A methionine on one helix of the quinol monooxygenase YgiN marks the site this nanobody faces, a largely hydrophobic surface of helices, strands and loops with a few polar and charged residues.

Target sequence: MTEPLVLVATMVAKPGQEELVEKTLTAALPAVHAEPGCLRYALHRKAGTTGEFVMIEKWASQEALGAHMKGAAMREVGTTLAQALTGPPHLVFLDALPAGDLNAGAH

Starting nanobody: QLQLVESGGGLVQAGGSMRLSCAASGFSDDYIYGWHRQAPGKQRELVAKIWGVWISYDDSVKGRFTISRDNTKNTVYLQMNSLKVEDTAVYYCAAKNMVSPRGKTYWGQGTQVTVSS

In silico complex, binder last:
């Protein structure tokens, strides 16, 4: 049985590109949410910044995340983001430690 | 058993050009690929990396080196122009699966680049 993947992706916009990055990522959300195995894909801005964005993600499997990375939504936004971000997204994979309330203690 | 095989190194005069190749078995777009180098007496350092459309370079090689990828041949290239004696090093290809939470970095055996003045 394939375990779900939970990860945090951080993206830093180049100076002057913050609005473009936000709009580009926001516009991609409906397509990504429709992708098979997308369990969570929630866009955030790091508090106190204008151009540091955080995507909190959960994918049903490694295969689902791989398909997302190669998928049409990411290809569509990829050229814009490659020009507008300071570098590739920084990914941190997380191991869940579920405890307590089933909703509040699990992502 | 991912294998990376570098080729294309050798001796070149300063100001010259050289292209390194890294052939990989079974690679996909899930991998980030990089070139690292290790000069005598120094730590191995990142030179360039490519992940999909994302490319980055160490400042010391920007404008002179170009990383590229041919997905039909599972090969990553490093085009090195305007070479300097300081570029002399063993160059290593590296790959890491970015969609695997515990993916390890695979390394080639390296290819020597020697830039003579």
């Amino acid at each position: 049985m394939t375990e779900p993947l939970v990860l945090v992706a951080t993206m830093v916009a180049k100076p002057g590109q913050e609005e473009l990055v936000e709009k580009t990522l926001t516009a991609a959300l409906p397509a990504v949410h429709a992708e098979p195995g997308c369990l969570r894909y929630a866009l955030h801005r790091k508090a106190g910044t204008t151009g540091e964005f955080v995507m909190i993600e959960k994918w049903a499997s490694q295969e689902a995340l791989g398909a997302h990375m190669k998928g049409a939504a990411m290809r569509e936004v990829g050229t814009t983001l490659a020009q507008a971000l300071t570098g590739p997204p920084h990914l941190v994979f997380l191991d869940a430690l579920p405890a307590g309330d089933l909703n509040a203690g699990a992502h | 058993q991912l294998q990376l095989v570098e080729s294309g190194g050798g001796l070149v005069q300063a100001g010259g050009s050289m292209r390194l190749s890294c052939a990989a078995s079974g690679f996909s777009d899930d991998y980030i690929y990089g070139w690292h180098r290790q000069a005598p007496g120094k730590q191995r350092e990142l030179v360039a990396k490519i992940w999909g459309v994302w490319i980055s370079y160490d400042d010391s090689v920007k404008g002179r080196f170009t990383i590229s990828r041919d997905n039909t041949k599972n090969t990553v290239y490093l085009q090195m122009n305007s070479l300097k004696v300081e570029d002399t090093a063993v160059y290593y290809c590296a790959a890491k699966n970015m969609v695997s939470p515990r993916g390890k970095t695979y390394w080639g055996q390296g290819t020597q680049v020697t830039v003579s003045s």

All structures and binding effects here are computed, not measured. Residues are numbered sequentially along each chain, not by an antibody scheme.

At the start, the binder's CDR1 residue D29 rests against target K70 and pairs with R75. In CDR2, W51 meets target M69, P88 and L91, while V53 and W54 cover a helix and loop between target G78 and P89. In CDR3, V99 touches target Q62, L65 and G66, P101 lies on target L5 and F93, and R102 forms a salt bridge with target D95.

## Round 1: D29T + V99L

D29T + V99L leaves predicted affinity about the same, and neither edit is kept. Threonine removes the charge that pairs with target R75, and leucine adds bulk where valine meets Q62, L65 and G66. The variant cannot be placed reliably, so contacts do not explain the tie.

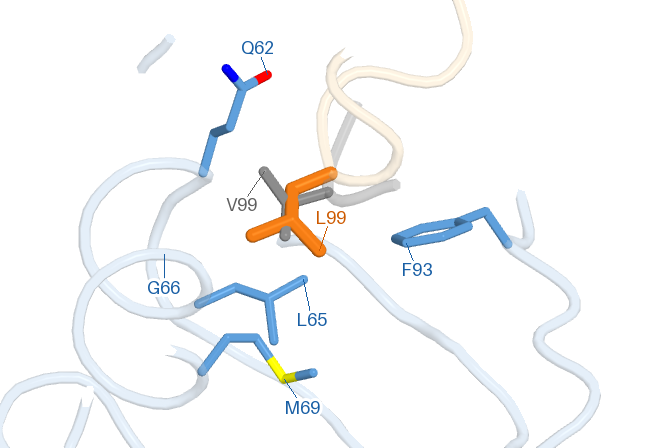
V99L beside target Q62, L65 and G66, with the old side chain gray, the new one orange and target residues blue. Throughout, dashed lines are the polar contacts of just the one model drawn; the text counts only contacts that most of the models share.

## Round 2: W51F + S100D

W51F + S100D is predicted to strengthen binding greatly. The smaller ring keeps target M69 but gives up P88 and L91. Aspartate settles against target Q62, which serine only grazes, and binder V99 leaves target G66. An easier fit for the ring or a better polar partner for Q62 could account for the gain. Both edits carry forward.

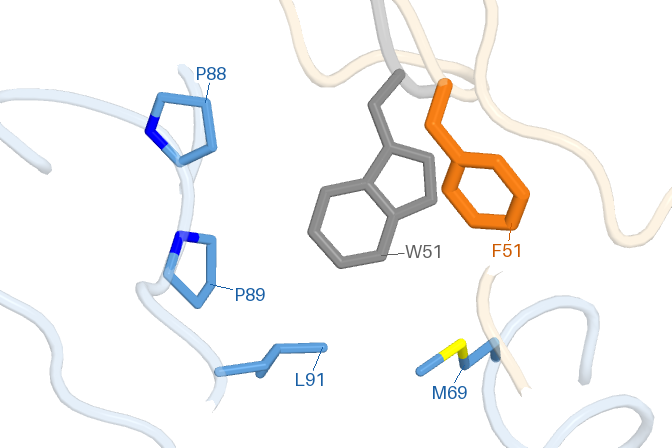
W51F among target M69, P88, P89 and L91.

## Round 3: D30N + I32F

With D30N + I32F, predicted binding is essentially unchanged. In the best design so far, binder D30 forms a salt bridge with target K70, and asparagine substitutes a hydrogen bond that may preserve much of its value. Position 32 makes no lasting contact either way. The edits are set aside.

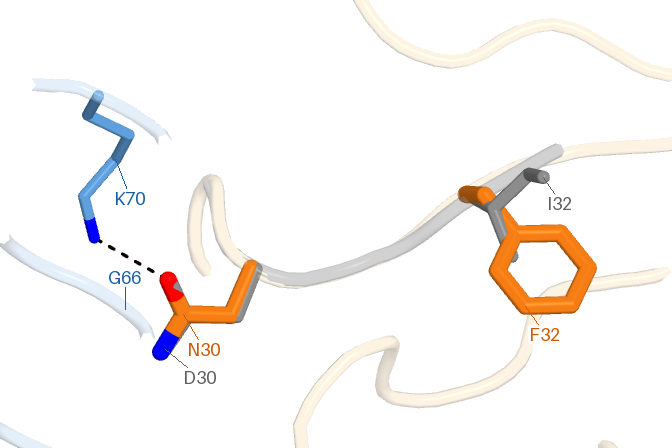
D30N + I32F, shown with target G66 and K70.

## Round 4: D29N + V99L + R102G

The D29N + V99L + R102G variant is predicted to bind much more weakly and is dropped. It has no dependable modelled position. Glycine cannot keep the salt bridge to target D95, a plausible cost, but the other edits also alter side chains touching the target helix from Q62 to K70.

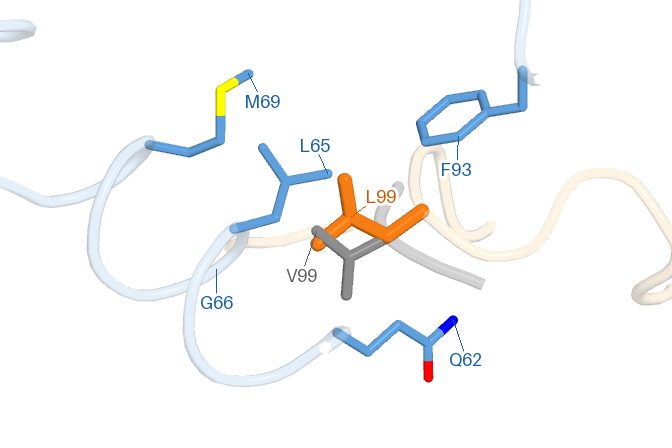
V99L near target Q62, L65 and M69.

## Round 5: D30N + M98F

Predicted affinity is far lower with D30N + M98F. Beforehand, D30 pairs with target K70 and M98 lies against target M69; the new contacts are uncertain. Since D30N is tolerated in round 3, suspicion falls on replacing flexible methionine with a rigid ring.

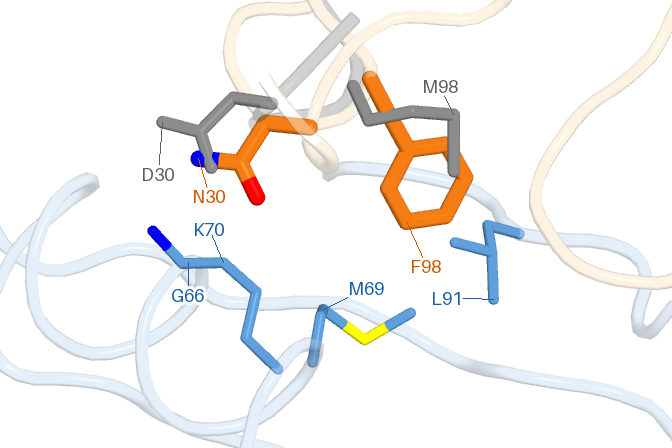
D30N + M98F with target M69, K70 and L91.

## Round 6: W54M + D100L

W54M + D100L is predicted to weaken binding. Methionine retains target L81, A82, P88 and P89 but loses L85, while leucine still touches target Q62. Target P88 exchanges binder S56 for I32, K49 and F51. These added contacts apparently do not make up for losing the broad ring, the carboxylate or both.

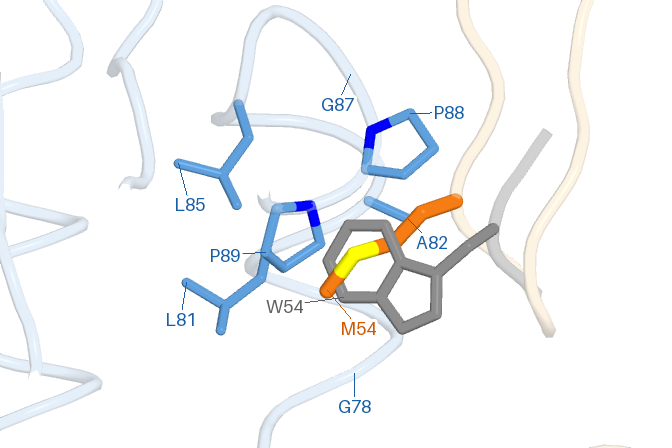
W54M beside target L81, A82, L85, P88 and P89.

## Round 7: D29G + D100I

D29G + D100I lowers predicted affinity sharply. Glycine removes a side chain resting on target K70, and isoleucine offers polar Q62 only a branched hydrocarbon. Either could matter, and the modelled complex is too uncertain to distinguish them.

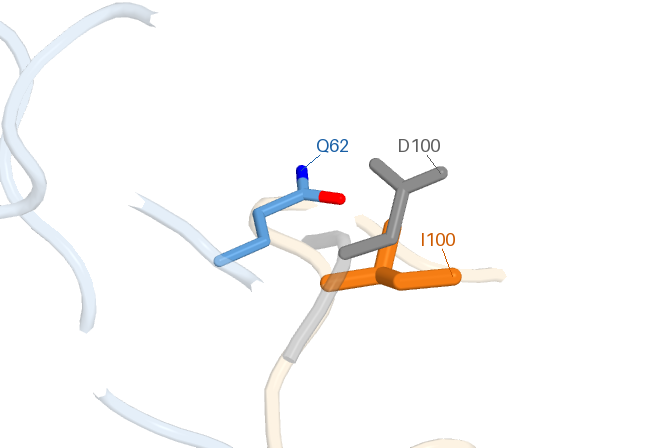
D100I next to target Q62.

## Round 8: F51W + K96I

With F51W + K96I, the nanobody is predicted to bind far more weakly. F51 touches target M69, K96 has no stable partner, and the new arrangement is unresolved. The result fits a preference for phenylalanine at 51, as round 2 does, though losing the lysine could also disturb CDR3.

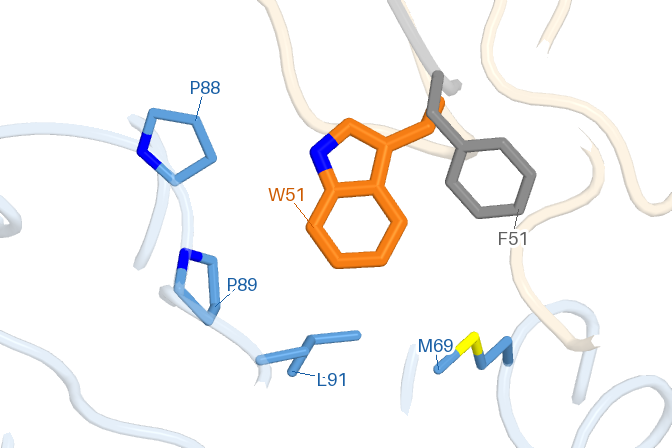
F51W with target M69, P88 and L91.

## Round 9: D29L + D30N

D29L + D30N is predicted to weaken binding severely. Both aspartates contact target K70, and no trustworthy placement emerges without them. Given round 3, the cost may come from leucine itself or from removing both negative charges beside the lysine.

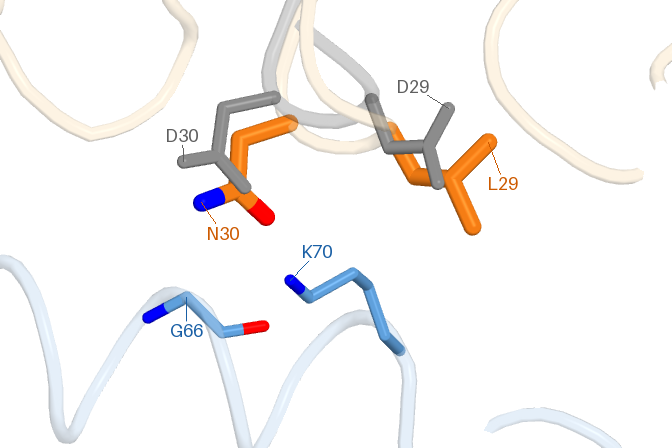
D29L + D30N near target G66 and K70.

## Round 10: G52L + R102Y

Predicted affinity is higher with G52L + R102Y, and both edits join the best design so far. Where glycine makes no steady contact, leucine reaches target M69 and K70, whose long side chains offer nonpolar surface. Tyrosine replaces the salt bridge to target D95 with a hydrogen bond and packing. The added leucine contact is a likely source of the gain, although it is not tested alone.

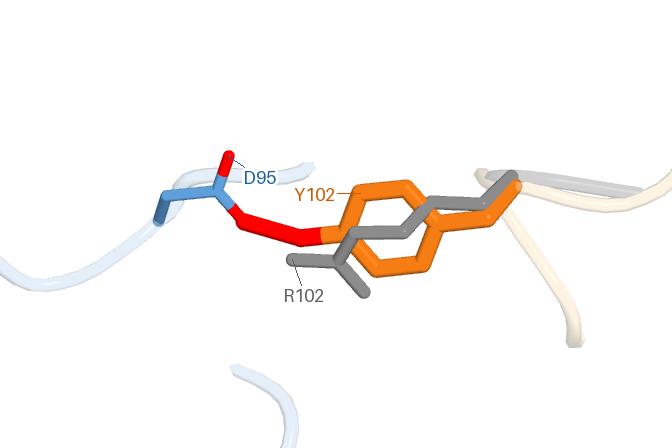
R102Y beside target D95.

## Round 11: D30N + I32F

On the updated design, D30N + I32F again makes little difference to predicted affinity. The salt bridge from position 30 to target K70 becomes a hydrogen bond, and F32 finds no partner. Binder D29 now takes over the salt bridge and M98 gains target M69, which may compensate. Neither edit is retained.

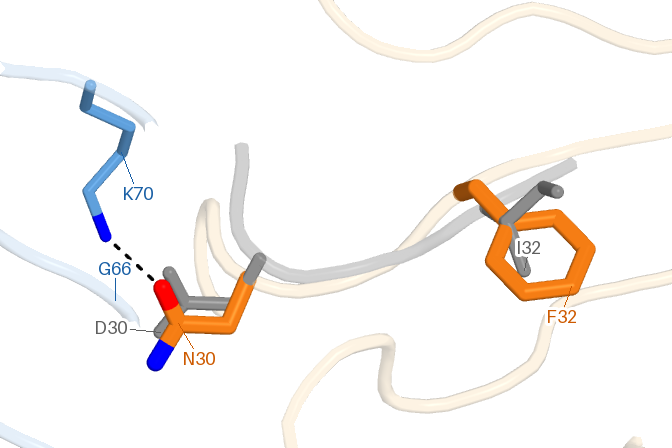
D30N + I32F alongside target G66 and K70.

## Round 12: D30E + D100A

The D30E + D100A variant is predicted to bind much more weakly. Glutamate keeps the charge facing target K70 but lengthens its reach, and alanine cannot make the hydrogen bond that D100 now forms with target Q62. Without a reliable structure, both remain possible causes.

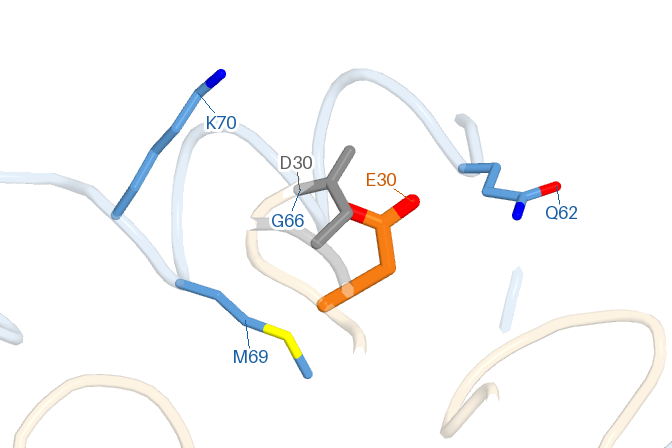
D30E with target G66, M69 and K70.

## Round 13: L52S + M98W + Y102Q

L52S + M98W + Y102Q brings a steep fall in predicted affinity. Serine removes the hydrocarbon lying on target M69 and K70, tryptophan adds bulk where methionine skims L91 and F93, and glutamine replaces the ring against D95. The resulting contacts are unclear, so no single edit can be blamed.

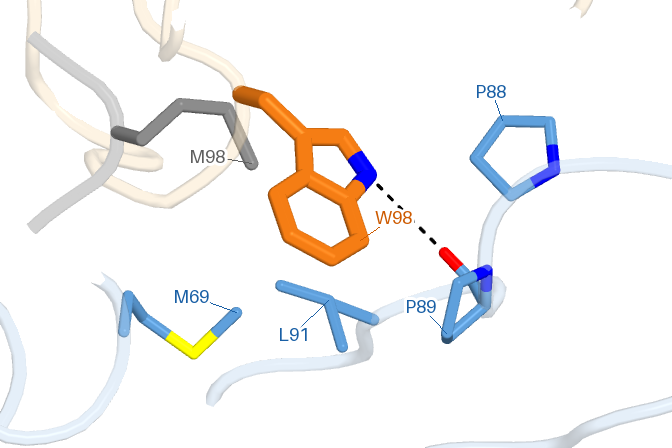
M98W near target M69, P88, P89 and L91.

## Round 14: D30N + P101A

D30N + P101A is predicted to weaken binding greatly. Alanine keeps target F93 but loses L5, and N30 only brushes target G66 and K70. Binder D100 loses its hydrogen bond to target Q62, although M98 gains target L91. Because D30N is tolerated in round 11, the proline is the likelier loss: its ring may both cover L5 and hold CDR3 in shape.

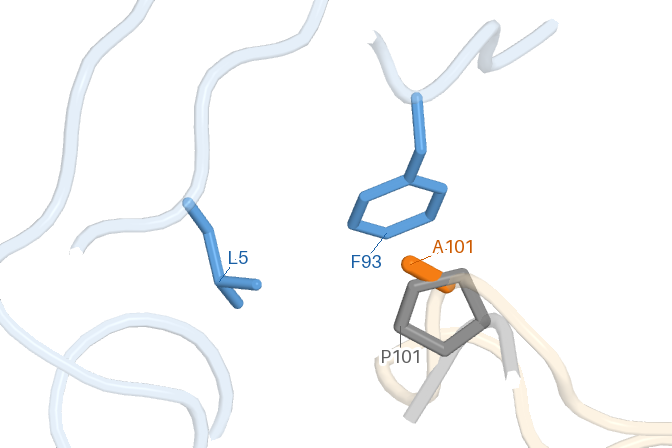
P101A against target L5 and F93.

## Round 15: S28N + I32E + Y102R

With S28N + I32E + Y102R, the design is predicted to bind more tightly, and all three edits carry forward. Arginine restores the salt bridge to target D95, while positions 28 and 32 make no stable contact before or after. Charge pairing is the visible explanation, and would point to G52L as the useful edit in round 10, but indirect effects from CDR1 remain possible.

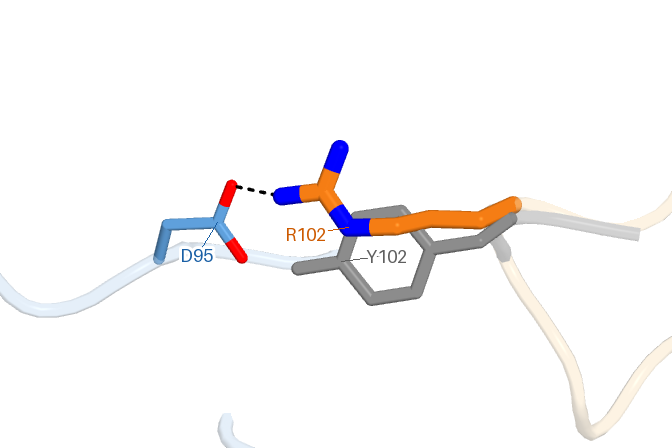
Y102R next to target D95.

## Round 16: L52Y + W54I

Predicted affinity is much lower after L52Y + W54I. Tryptophan spans target G78, L81, A82, L85, P88 and P89, whereas isoleucine leaves that patch and merely grazes M69. Tyrosine keeps target K70 but loses M69. Binder V53 and S56 lose contacts and D100 its hydrogen bond, while F51 gains target K70 and M98 gains target M69. This suggests a shifted binder, plausibly because its aromatic anchor is gone.

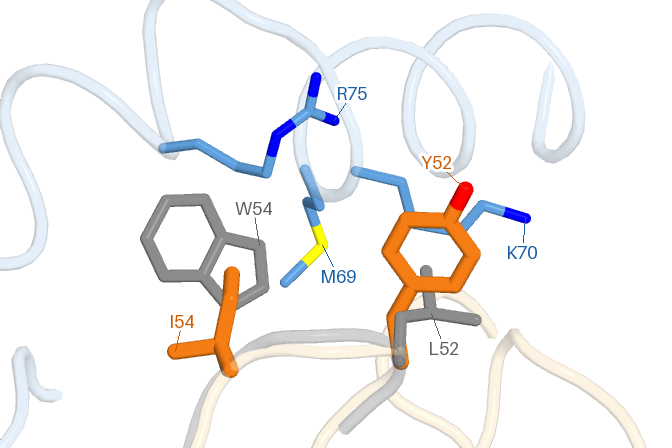
L52Y + W54I with target M69, K70 and R75, the old binder superimposed on the new pose.

## Round 17: P101I + R102H

P101I + R102H is predicted to weaken binding substantially. Isoleucine holds target F93 but not L5, and histidine, usually neutral, reduces the D95 salt bridge to a hydrogen bond. Binder D100 again loses its hydrogen bond to target Q62, suggesting that hydrophobic bulk cannot replace proline's geometry.

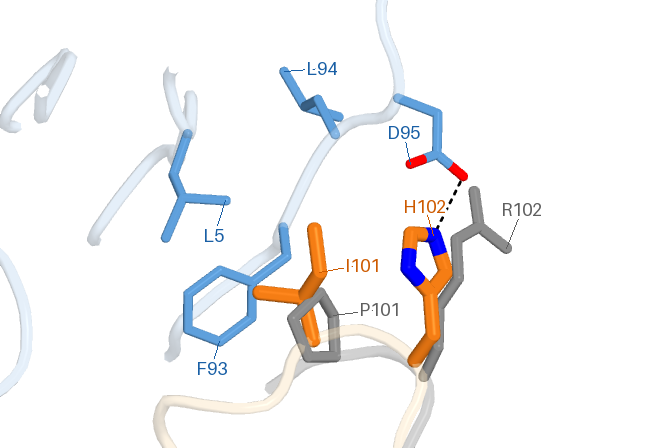
P101I + R102H beside target L5, F93 and D95.

## Round 18: L52R + I55L

The L52R + I55L variant is predicted to bind far more weakly. L52 lies on target M69 and K70, while I55 only just reaches target P88. Arginine could repel the lysine, though no reliable placement is available to support that inference.

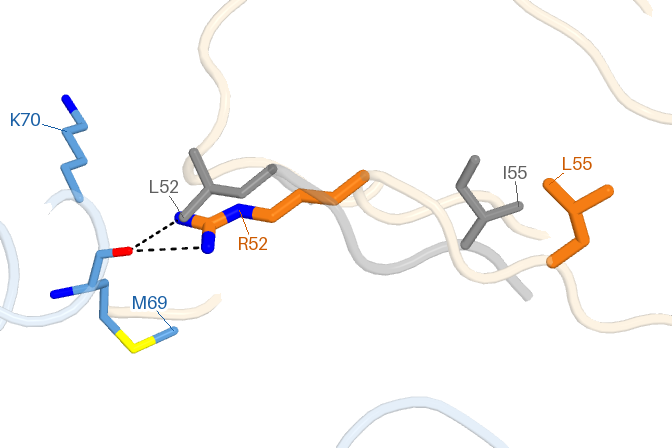
L52R + I55L with target M69 and K70.

## Round 19: D100F + P101A

D100F + P101A gives far lower predicted affinity. Phenylalanine touches target Q62 without aspartate's hydrogen bond, and alanine again keeps target F93 but loses L5. Both losses echo rounds 14 and 17, and the edits are discarded.

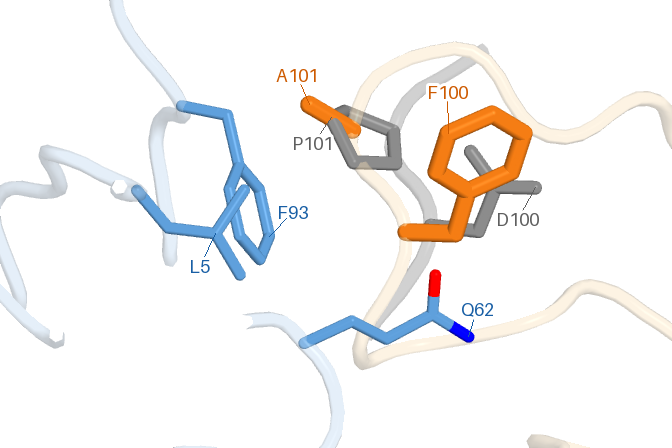
D100F + P101A near target L5, Q62 and F93.

## What the target wants

The best design overall comes from round 15. It carries S28N + I32E + W51F + G52L + S100D and is predicted to bind much more tightly than the start, with a confidently modelled interface.

Final nanobody: QLQLVESGGGLVQAGGSMRLSCAASGFNDDYEYGWHRQAPGKQRELVAKIFLVWISYDDSVKGRFTISRDNTKNTVYLQMNSLKVEDTAVYYCAAKNMVDPRGKTYWGQGTQVTVSS

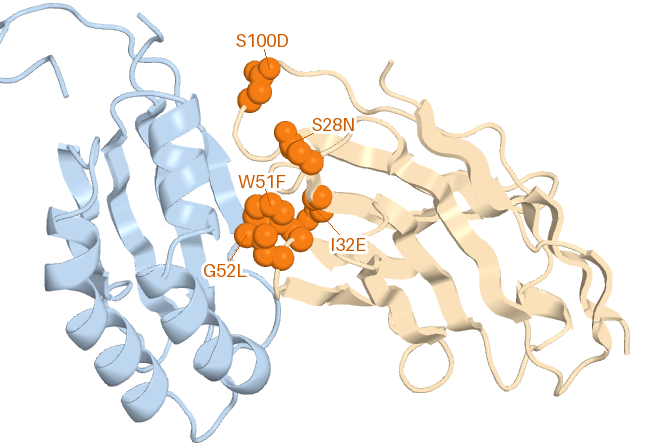
The final complex, with the target pale blue, the binder pale orange and side chains that differ from the start as orange spheres.

The predictions favor a hydrophobic CDR2, with phenylalanine at 51 on target M69, leucine at 52 across M69 and K70, and tryptophan at 54 over the patch from G78 to P89. In CDR3, they favor valine at 99 against the target helix, aspartate at 100 hydrogen bonding to target Q62, proline at 101 on target L5 and F93, and arginine at 102 opposite target D95, where tyrosine is also workable. In CDR1, they favor keeping at least one aspartate at 29 or 30 near target K70.

The changes to avoid are shrinking W54, replacing P101, making position 100 nonpolar, putting an aromatic ring at 98, and exchanging L52 for serine, tyrosine or arginine. Each accompanies lower predicted affinity, but always alongside other edits, so these preferences remain inferences.